Client: What is the starting design, and how does it sit?

Consultant: It is an antibody Fv against a membrane protein from Marinomonas ushuaiensis.

Target sequence: MEVKRFDSAEPYDAKGHFNMSAMRLQGKGVTNLEDYWVGFSTFLPGGGADKASAPTGKVYVVLKGEMTVTSSDGEVILGQYDSCYLPPNTERSIENKTNNPVQMLVISPN

Starting design: VH: QVQLQQSGAELVKPGASVKLSCTPSGFTYTGLAVQWVKQRPEQGLEWIGRIVPKYGKTKYDPKFQGKATITADTSSNTAYLQLSSLTSEDTAVYYCASVDPGDDDDYYFEYWGQGTTVTVSS VL: DIEMTQSPSSLGVSVGEKVTMSCKSSQNDDSFGGAGLFLAWYQQKPGQSPKLLIYWVSKRHSGVPDRFTGTGSGTDFTLTISSVKAEDLAVYYCQQGGGGTFTFGAGTKLELK

This is the structural model for those sequences.
């Protein structure tokens, strides 16, 4: 069993993201987990990520607030405990269009 | 300016050990991984393993388990590659490599050190 | 173990020619939502460290000329140089990086004829 304490997580600057804080909780050398990684992101009002795609699929799980996710298939609003899967190479943007912070998990294979 | 500074060339005898160093500078994130790569004369590239110096987490290619030991100094993010029981097969240039993490999907070697030549001769 | 097979092992060209070189992986990387997507290409000139050209199959690293194009999917990948310059004479390596382990191909040497 390998524990990562949230208070020990170090934020990093995620390219193409703005008005937000990104942290890694598991994987990518933060822990011994190698099959995937788990990130924790906090978005201020108006915070988000620019239109981009990634080579791996992503799962978003909203823990607090409402996050707007836009892709070629349209726009969805994810509330608390909603989740979505974005397949590999899906072009998307995300934005906190509310006046409250959004907290969201990001889960991705390596 | 992002750089990976490696230690100088080594001339060593068979059966000895050697310890090479790689010190990152100019990176914005301190939890970066430092990779080690071997290139024998006129040969291709072989990944040895990596360490994340801040967390001390290592991973090795199975072919180098028992030959290579990767360690780090967490305060400087300096990574070390120790090679044991040296033979002529260990004569190579050893590179360190890393990426300045800004994308979450950073499984490539963006920055390379200058290489350290290790020569094993009797 | 993932193996990366590059072909040809060497290639003679004239300045201005279009060249294509191949990289094949022994396995499709089908981890969570992925499909062999962590493929990179490196250029290495004699006496120098490798330099990153292409990552994520097709994305050019900063400062890489647009004559270099990466394509491919699944297990089959290609590096194309649309019009070779003398400074492009080097060995080219592909690399797979999925799952946090890394495997290089044996390289394709580009030589001037």
């Amino acid at each position: 069993m390998e524990v990562k304490r949230f208070d020990s997580a170090e934020p990093y600057d995620a390219k193409g993201h703005f008005n937000m804080s990104a942290m890694r909780l598991q994987g990518k050398g933060v822990t011994n987990l190698e099959d995937y990684w788990v990130g924790f992101s906090t978005f201020l009002p108006g915070g988000g990520a620019d239109k981009a795609s990634a080579p791996t699929g992503k799962v978003y799980v909203v823990l607090k607030g409402e996050m707007t996710v836009t892709s070629s298939d349209g726009e969805v609003i994810l509330g608390q405990y909603d989740s979505c899967y974005l397949p590999p190479n899906t072009e998307r943007s995300i934005e906190n269009k509310t006046n409250n912070p959004v907290q969201m998990l990001v889960i991705s294979p390596n | 300016q992002v750089q990976l500074q490696q230690s100088g060339a080594e001339l060593v005898k068979p059966g000895a050990s050697v310890k090479l160093s790689c010190t990152p500078s100019g990176f914005t994130y301190t939890g970066l991984a430092v990779q080690w790569v071997k290139q024998r004369p006129e040969q291709g590239l072989e990944w040895i393993g990596r360490i994340v110096p801040k967390y001390g987490k290592t991973k090795y290619d199975p072919k180098f388990q028992g030959k290579a030991t990767i360690t780090a100094d967490t305060s400087s993010n300096t990574a070390y590659l120790q090679l044991s029981s040296l033979t002529s097969e260990d004569t190579a240039v050893y590179y360190c490599a890393s990426v300045d993490p800004g994308d979450d999907d950073d499984y490539y070697f963006e920055y390379w050190g200058q290489g350290t030549t290790v020569t094993v001769s009797s | 173990d993932i193996e990366m097979t590059q072909s040809p092992s060497s290639l003679g060209v004239s300045v201005g020619e279009k060249v294509t070189m191949s990289c094949k992986s022994s396995q499709n990387d089908d981890s969570f939502g992925g499909a062999g997507l962590f493929l990179a290409w490196y250029q290495q000139k004699p006496g120098q460290s490798p330099k990153l050209l292409i990552y994520w199959v097709s994305k050019r690293h900063s400062g890489v000329p647009d004559r270099f194009t990466g394509t491919g999917s699944g297990t089959d990948f290609t590096l194309t140089i649309s019009s070779v310059k003398a400074e492009d004479l080097a060995v080219y390596y592909c690399q797979q990086g999925g799952g946090g382990t890394f495997t290089f191909g044996a390289g394709t040497k580009l030589e001037l004829k």

Numbering runs sequentially along each chain. Structures and binding effects alike are computed, so however plausible, they remain unmeasured. Heavy-chain CDR-H1 and CDR-H2 meet target Glu10 and Gly29 to Glu34, while the acidic CDR-H3 pairs with target Arg24, Lys28 and Lys58. Light-chain aromatics rest against target Pro55 and Pro109.

Client: Evaluate the effect of light-chain Gly98Ala on affinity.

Consultant: No discernible effect is predicted. This CDR-L3 glycine only grazes target Asn110, and alanine makes no lasting contact. The starting design remains the running best.

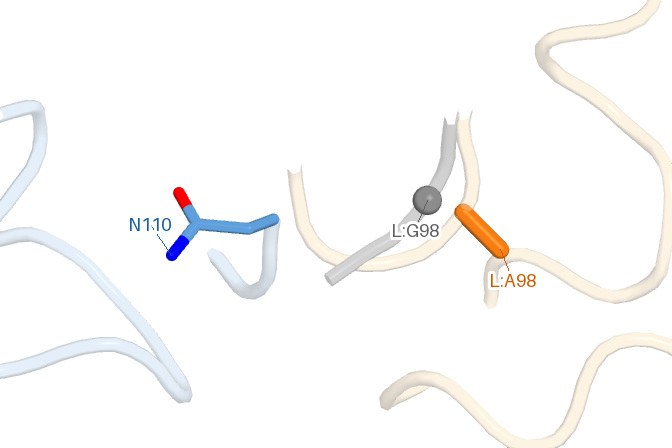
Light-chain Gly98Ala near target Asn110, with the old side chain gray, the new one orange and target residues blue. Only one of the repeated predictions is pictured each time, with dashes for its possible hydrogen bonds; the text goes by what most predictions agree on, which may be fewer bonds.

Client: Is heavy-chain Tyr107Leu going to bind worse?

Consultant: No, better, by prediction, and it becomes the running best. In CDR-H3, tyrosine hydrogen-bonds to target Lys28 and Asn110, whereas leucine keeps only the packing against Asn110. Those bonds seem dispensable, and a smaller side chain may fit more easily.

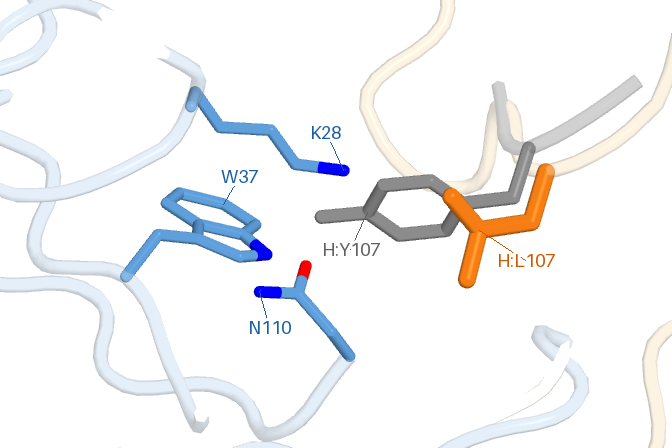
Heavy-chain Tyr107Leu with target Lys28, Trp37 and Asn110.

Client: Does heavy-chain Tyr55Phe make the binder stickier?

Consultant: No, it is predicted to be less sticky. This CDR-H2 tyrosine lies against target Val30, and phenylalanine touches both Val30 and Gly29. The missing hydroxyl may matter, though the contacts don't show why.

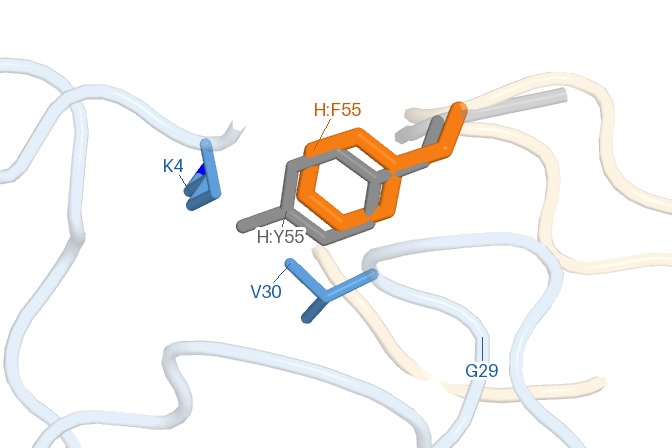
Heavy-chain Tyr55Phe with target Lys4, Gly29 and Val30.

Client: Is the interaction likely to be reinforced by heavy-chain Ala33Tyr?

Consultant: Yes, the prediction is reinforcement, and the edit joins Leu107 in the running best. The CDR-H1 alanine makes no stable contact, but tyrosine reaches target Lys28, packing against it and hydrogen-bonding to its backbone. The pose also shifts: heavy-chain Thr30 gains hydrogen bonding to target Glu10, while heavy-chain Gly102 loses its backbone bond to target Lys15. The benefit may therefore extend beyond the new ring's own contacts.

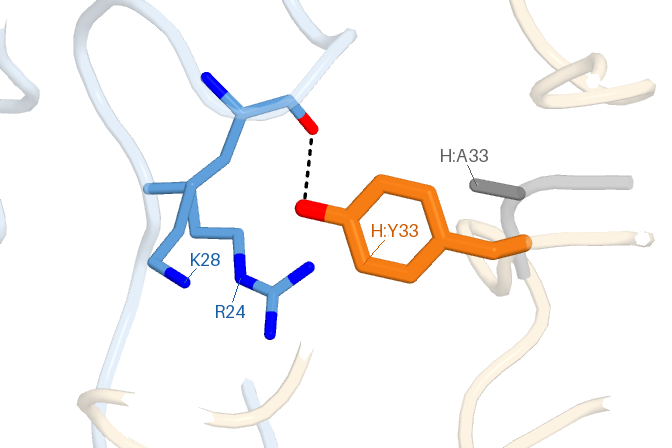
Heavy-chain Ala33Tyr with target Arg24 and Lys28.

Client: What does heavy-chain Leu107His do to affinity?

Consultant: Predicted affinity increases greatly, making this the running best. In the shifted pose, leucine only brushes target Pro55, whereas histidine settles against target Asn110. A compact polar ring plausibly suits that amide. Heavy-chain Asp105 also trades salt bridges with target Arg24 and Lys28 for packing against target Lys15.

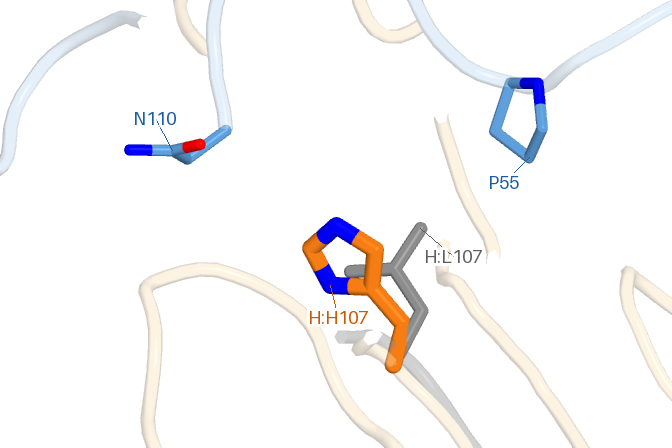
Heavy-chain Leu107His with target Pro55 and Asn110.

Client: Will heavy-chain Asp104Gly bind worse?

Consultant: Yes, far worse in the model. This CDR-H3 aspartate now hydrogen-bonds to target Thr56 and forms a salt bridge with target Lys58. Glycine does neither, merely skimming target Lys28, and may loosen the loop.

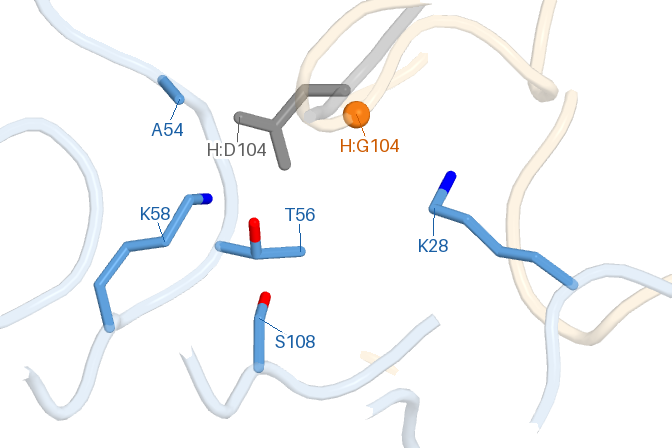
Heavy-chain Asp104Gly with target Lys28, Ala54, Thr56, Lys58 and Ser108.

Client: Does heavy-chain Asp104Tyr make it stickier?

Consultant: No, much less sticky, as computed. Tyrosine packs against target Ala54 and Lys58 and hydrogen-bonds to the lysine, but gives up the salt bridge and the bond to target Thr56. Together with glycine, this suggests the site favors a short, acidic side chain.

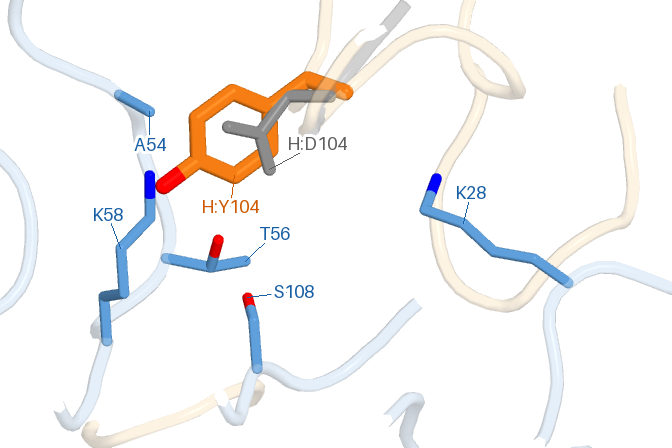
Heavy-chain Asp104Tyr with target Lys28, Ala54, Thr56, Lys58 and Ser108.

Client: Is heavy-chain Asp100Lys likely to reinforce the interaction?

Consultant: No, it is expected to undermine it severely. Both side chains lie against target Lys15, so the edit puts like charges together in place of opposite ones, a probable penalty. Beyond CDR-H3, heavy-chain Tyr29 and Thr30 lose contacts with target Glu10.

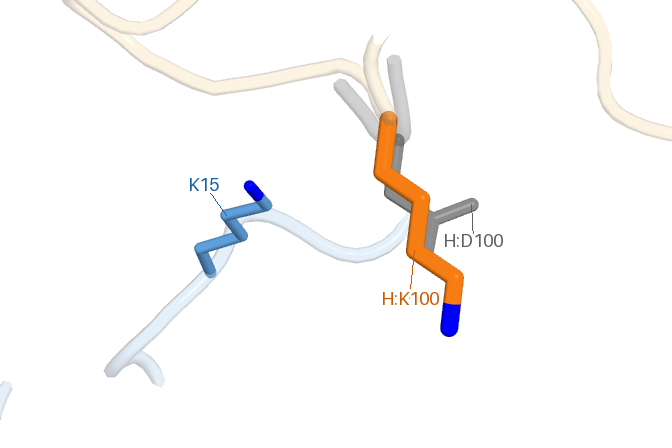
Heavy-chain Asp100Lys with target Lys15.

Client: Evaluate heavy-chain Tyr55Met.

Consultant: Predicted affinity decreases sharply. Methionine touches target Val30 as tyrosine does, but heavy-chain Lys57 loses its hydrogen bond to target Asn32. A flexible chain may support this loop less well than a flat ring.

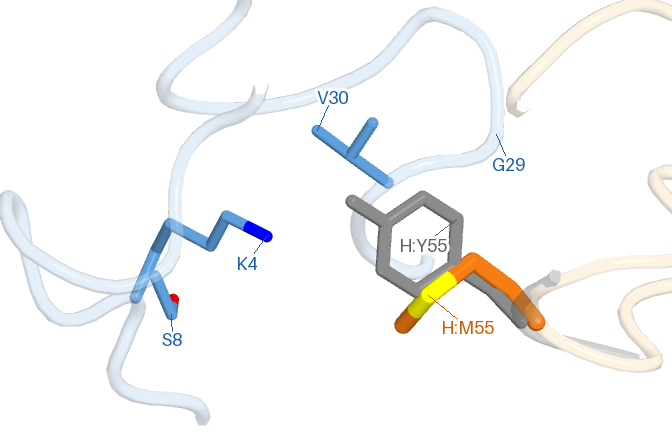
Heavy-chain Tyr55Met with target Lys4, Ser8, Gly29 and Val30.

Client: Is heavy-chain Tyr55Glu going to bind worse?

Consultant: Yes, the prediction is far worse. Glutamate keeps the contact with target Val30 and adds a salt bridge to target Lys4, yet heavy-chain Tyr29 comes away from target Glu10 and Tyr12. With phenylalanine and methionine also falling short, both ring and hydroxyl seem to count.

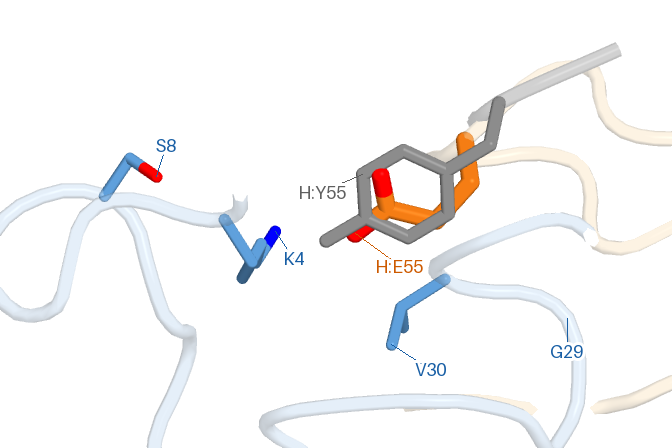
Heavy-chain Tyr55Glu with target Lys4, Ser8, Gly29 and Val30.

Client: Is the binder stickier with heavy-chain Glu110Asp?

Consultant: No, it is modelled as far less sticky. This CDR-H3 glutamate forms a salt bridge with target Lys15. Aspartate, equally charged but one carbon shorter, apparently cannot reach. Several heavy-chain CDR-H1 contacts with target Glu10 disappear too.

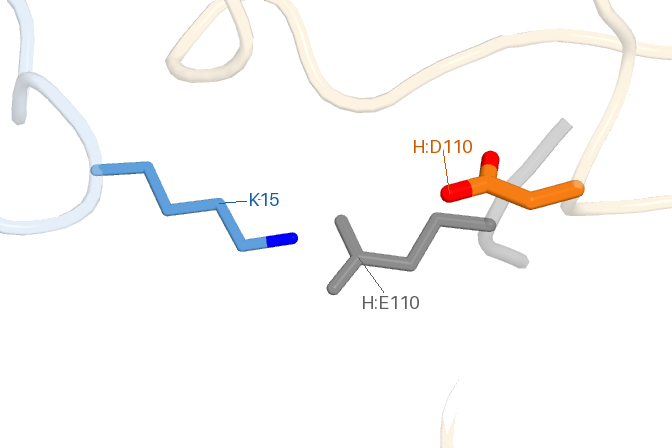
Heavy-chain Glu110Asp with target Lys15.

Client: Would heavy-chain Pro101Gln reinforce the interaction?

Consultant: No, it is predicted to weaken it greatly. Proline rests against target Tyr12 and shares a backbone hydrogen bond with target Lys15. Glutamine only skims those residues and target Asp13. Proline's rigidity probably holds CDR-H3 in shape for these contacts.

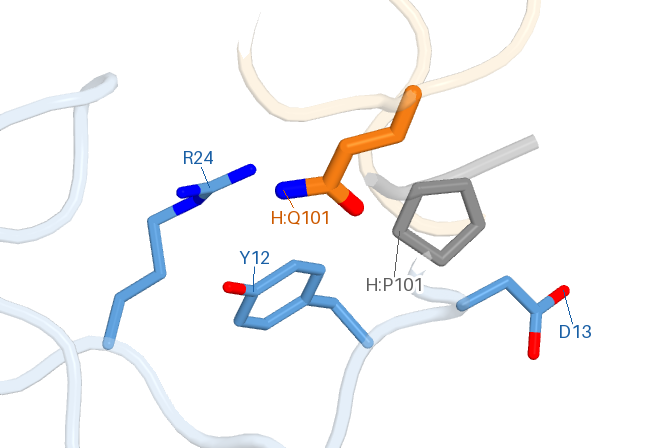
Heavy-chain Pro101Gln with target Tyr12, Asp13 and Arg24.

Client: How does light-chain Phe32Trp affect affinity?

Consultant: Predicted affinity is about the same, so phenylalanine stays. It lies against target Pro109 from CDR-L1. Tryptophan also reaches target Tyr36, Ile107 and Ser108, and a hydrogen bond involving backbone forms with target Tyr85. There seems to be room here, but the extra contact brings no evident reward.

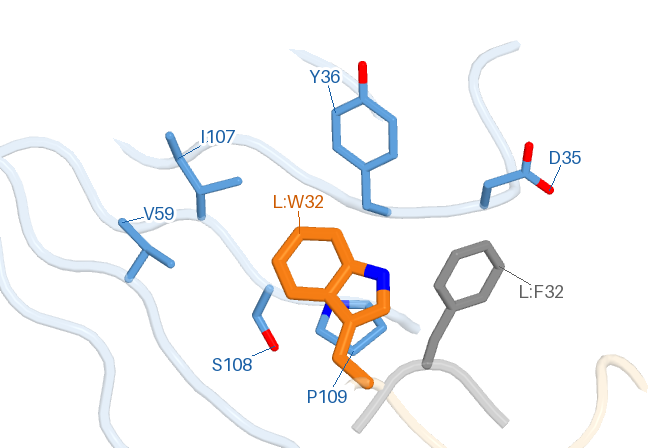
Light-chain Phe32Trp with target Asp35, Tyr36, Val59, Ile107, Ser108 and Pro109.

Client: Does heavy-chain Thr30Tyr bind worse?

Consultant: Yes, much worse, by prediction. This CDR-H1 threonine hydrogen-bonds to target Glu10 through both side chain and backbone. Tyrosine spreads across target Ala9, Glu10, Arg24 and Val30 and bonds to the Arg24 backbone, but the Glu10 bonds vanish, including one from heavy-chain Gly31. A small hydroxyl side chain appears to suit that carboxylate better than bulk does.

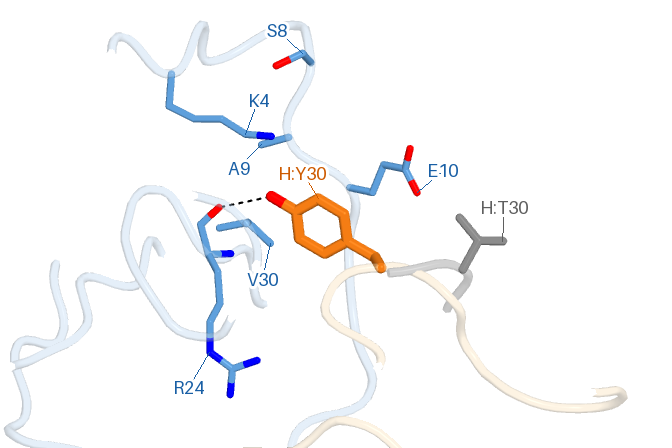
Heavy-chain Thr30Tyr with target Lys4, Ser8, Ala9, Glu10, Arg24 and Val30.

Client: Does heavy-chain Tyr108Leu make it stickier?

Consultant: No, the model has it less sticky. This CDR-H3 tyrosine hydrogen-bonds to target Lys15. Leucine has no polar group to offer and holds no steady contact, which probably explains the decline.

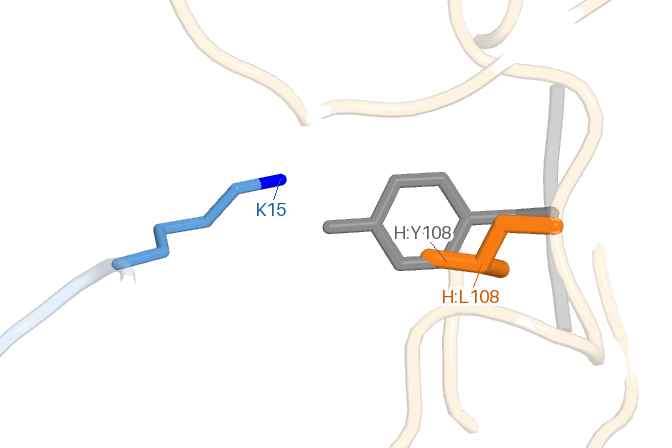
Heavy-chain Tyr108Leu with target Lys15.

Client: Which design is best overall?

Consultant: The one from round five, carrying heavy-chain Ala33Tyr+Tyr107His. It is predicted to bind far better than the start, with a confidently modelled interface.

Final design: VH: QVQLQQSGAELVKPGASVKLSCTPSGFTYTGLYVQWVKQRPEQGLEWIGRIVPKYGKTKYDPKFQGKATITADTSSNTAYLQLSSLTSEDTAVYYCASVDPGDDDDHYFEYWGQGTTVTVSS VL: DIEMTQSPSSLGVSVGEKVTMSCKSSQNDDSFGGAGLFLAWYQQKPGQSPKLLIYWVSKRHSGVPDRFTGTGSGTDFTLTISSVKAEDLAVYYCQQGGGGTFTFGAGTKLELK

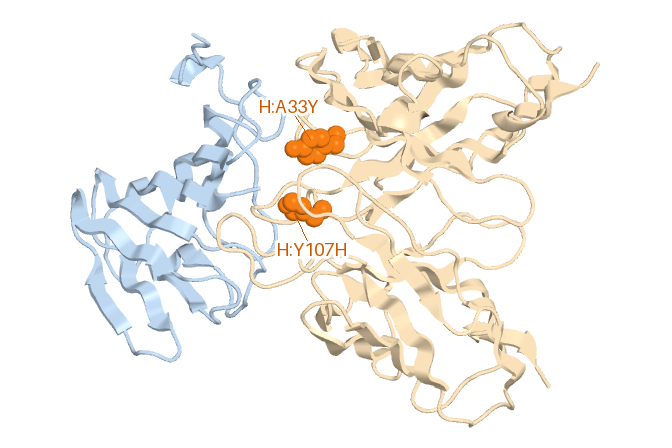
The whole final complex, with the target pale blue, the binder pale orange and side chains that differ from the start as orange spheres.

Client: What does this target want from a binder?

Consultant: The predictions favor heavy-chain Tyr33 against target Lys28 and a compact polar ring, heavy-chain His107, against target Asn110. Around target Lys15, they favor heavy-chain Asp100, rigid Pro101, hydrogen-bonding Tyr108 and the full reach of Glu110. Heavy-chain Asp104 suits target Thr56 and Lys58, heavy-chain Thr30 suits target Glu10, and heavy-chain Tyr55 is preferred over target Val30. The light-chain positions tried look more tolerant.

They argue against a positive charge beside target Lys15, shortening or removing the acids that pair with target lysines, and trading well-placed hydrogen bonds at target Glu10 or Thr56 for bulk. More contact alone does not mean better predicted binding.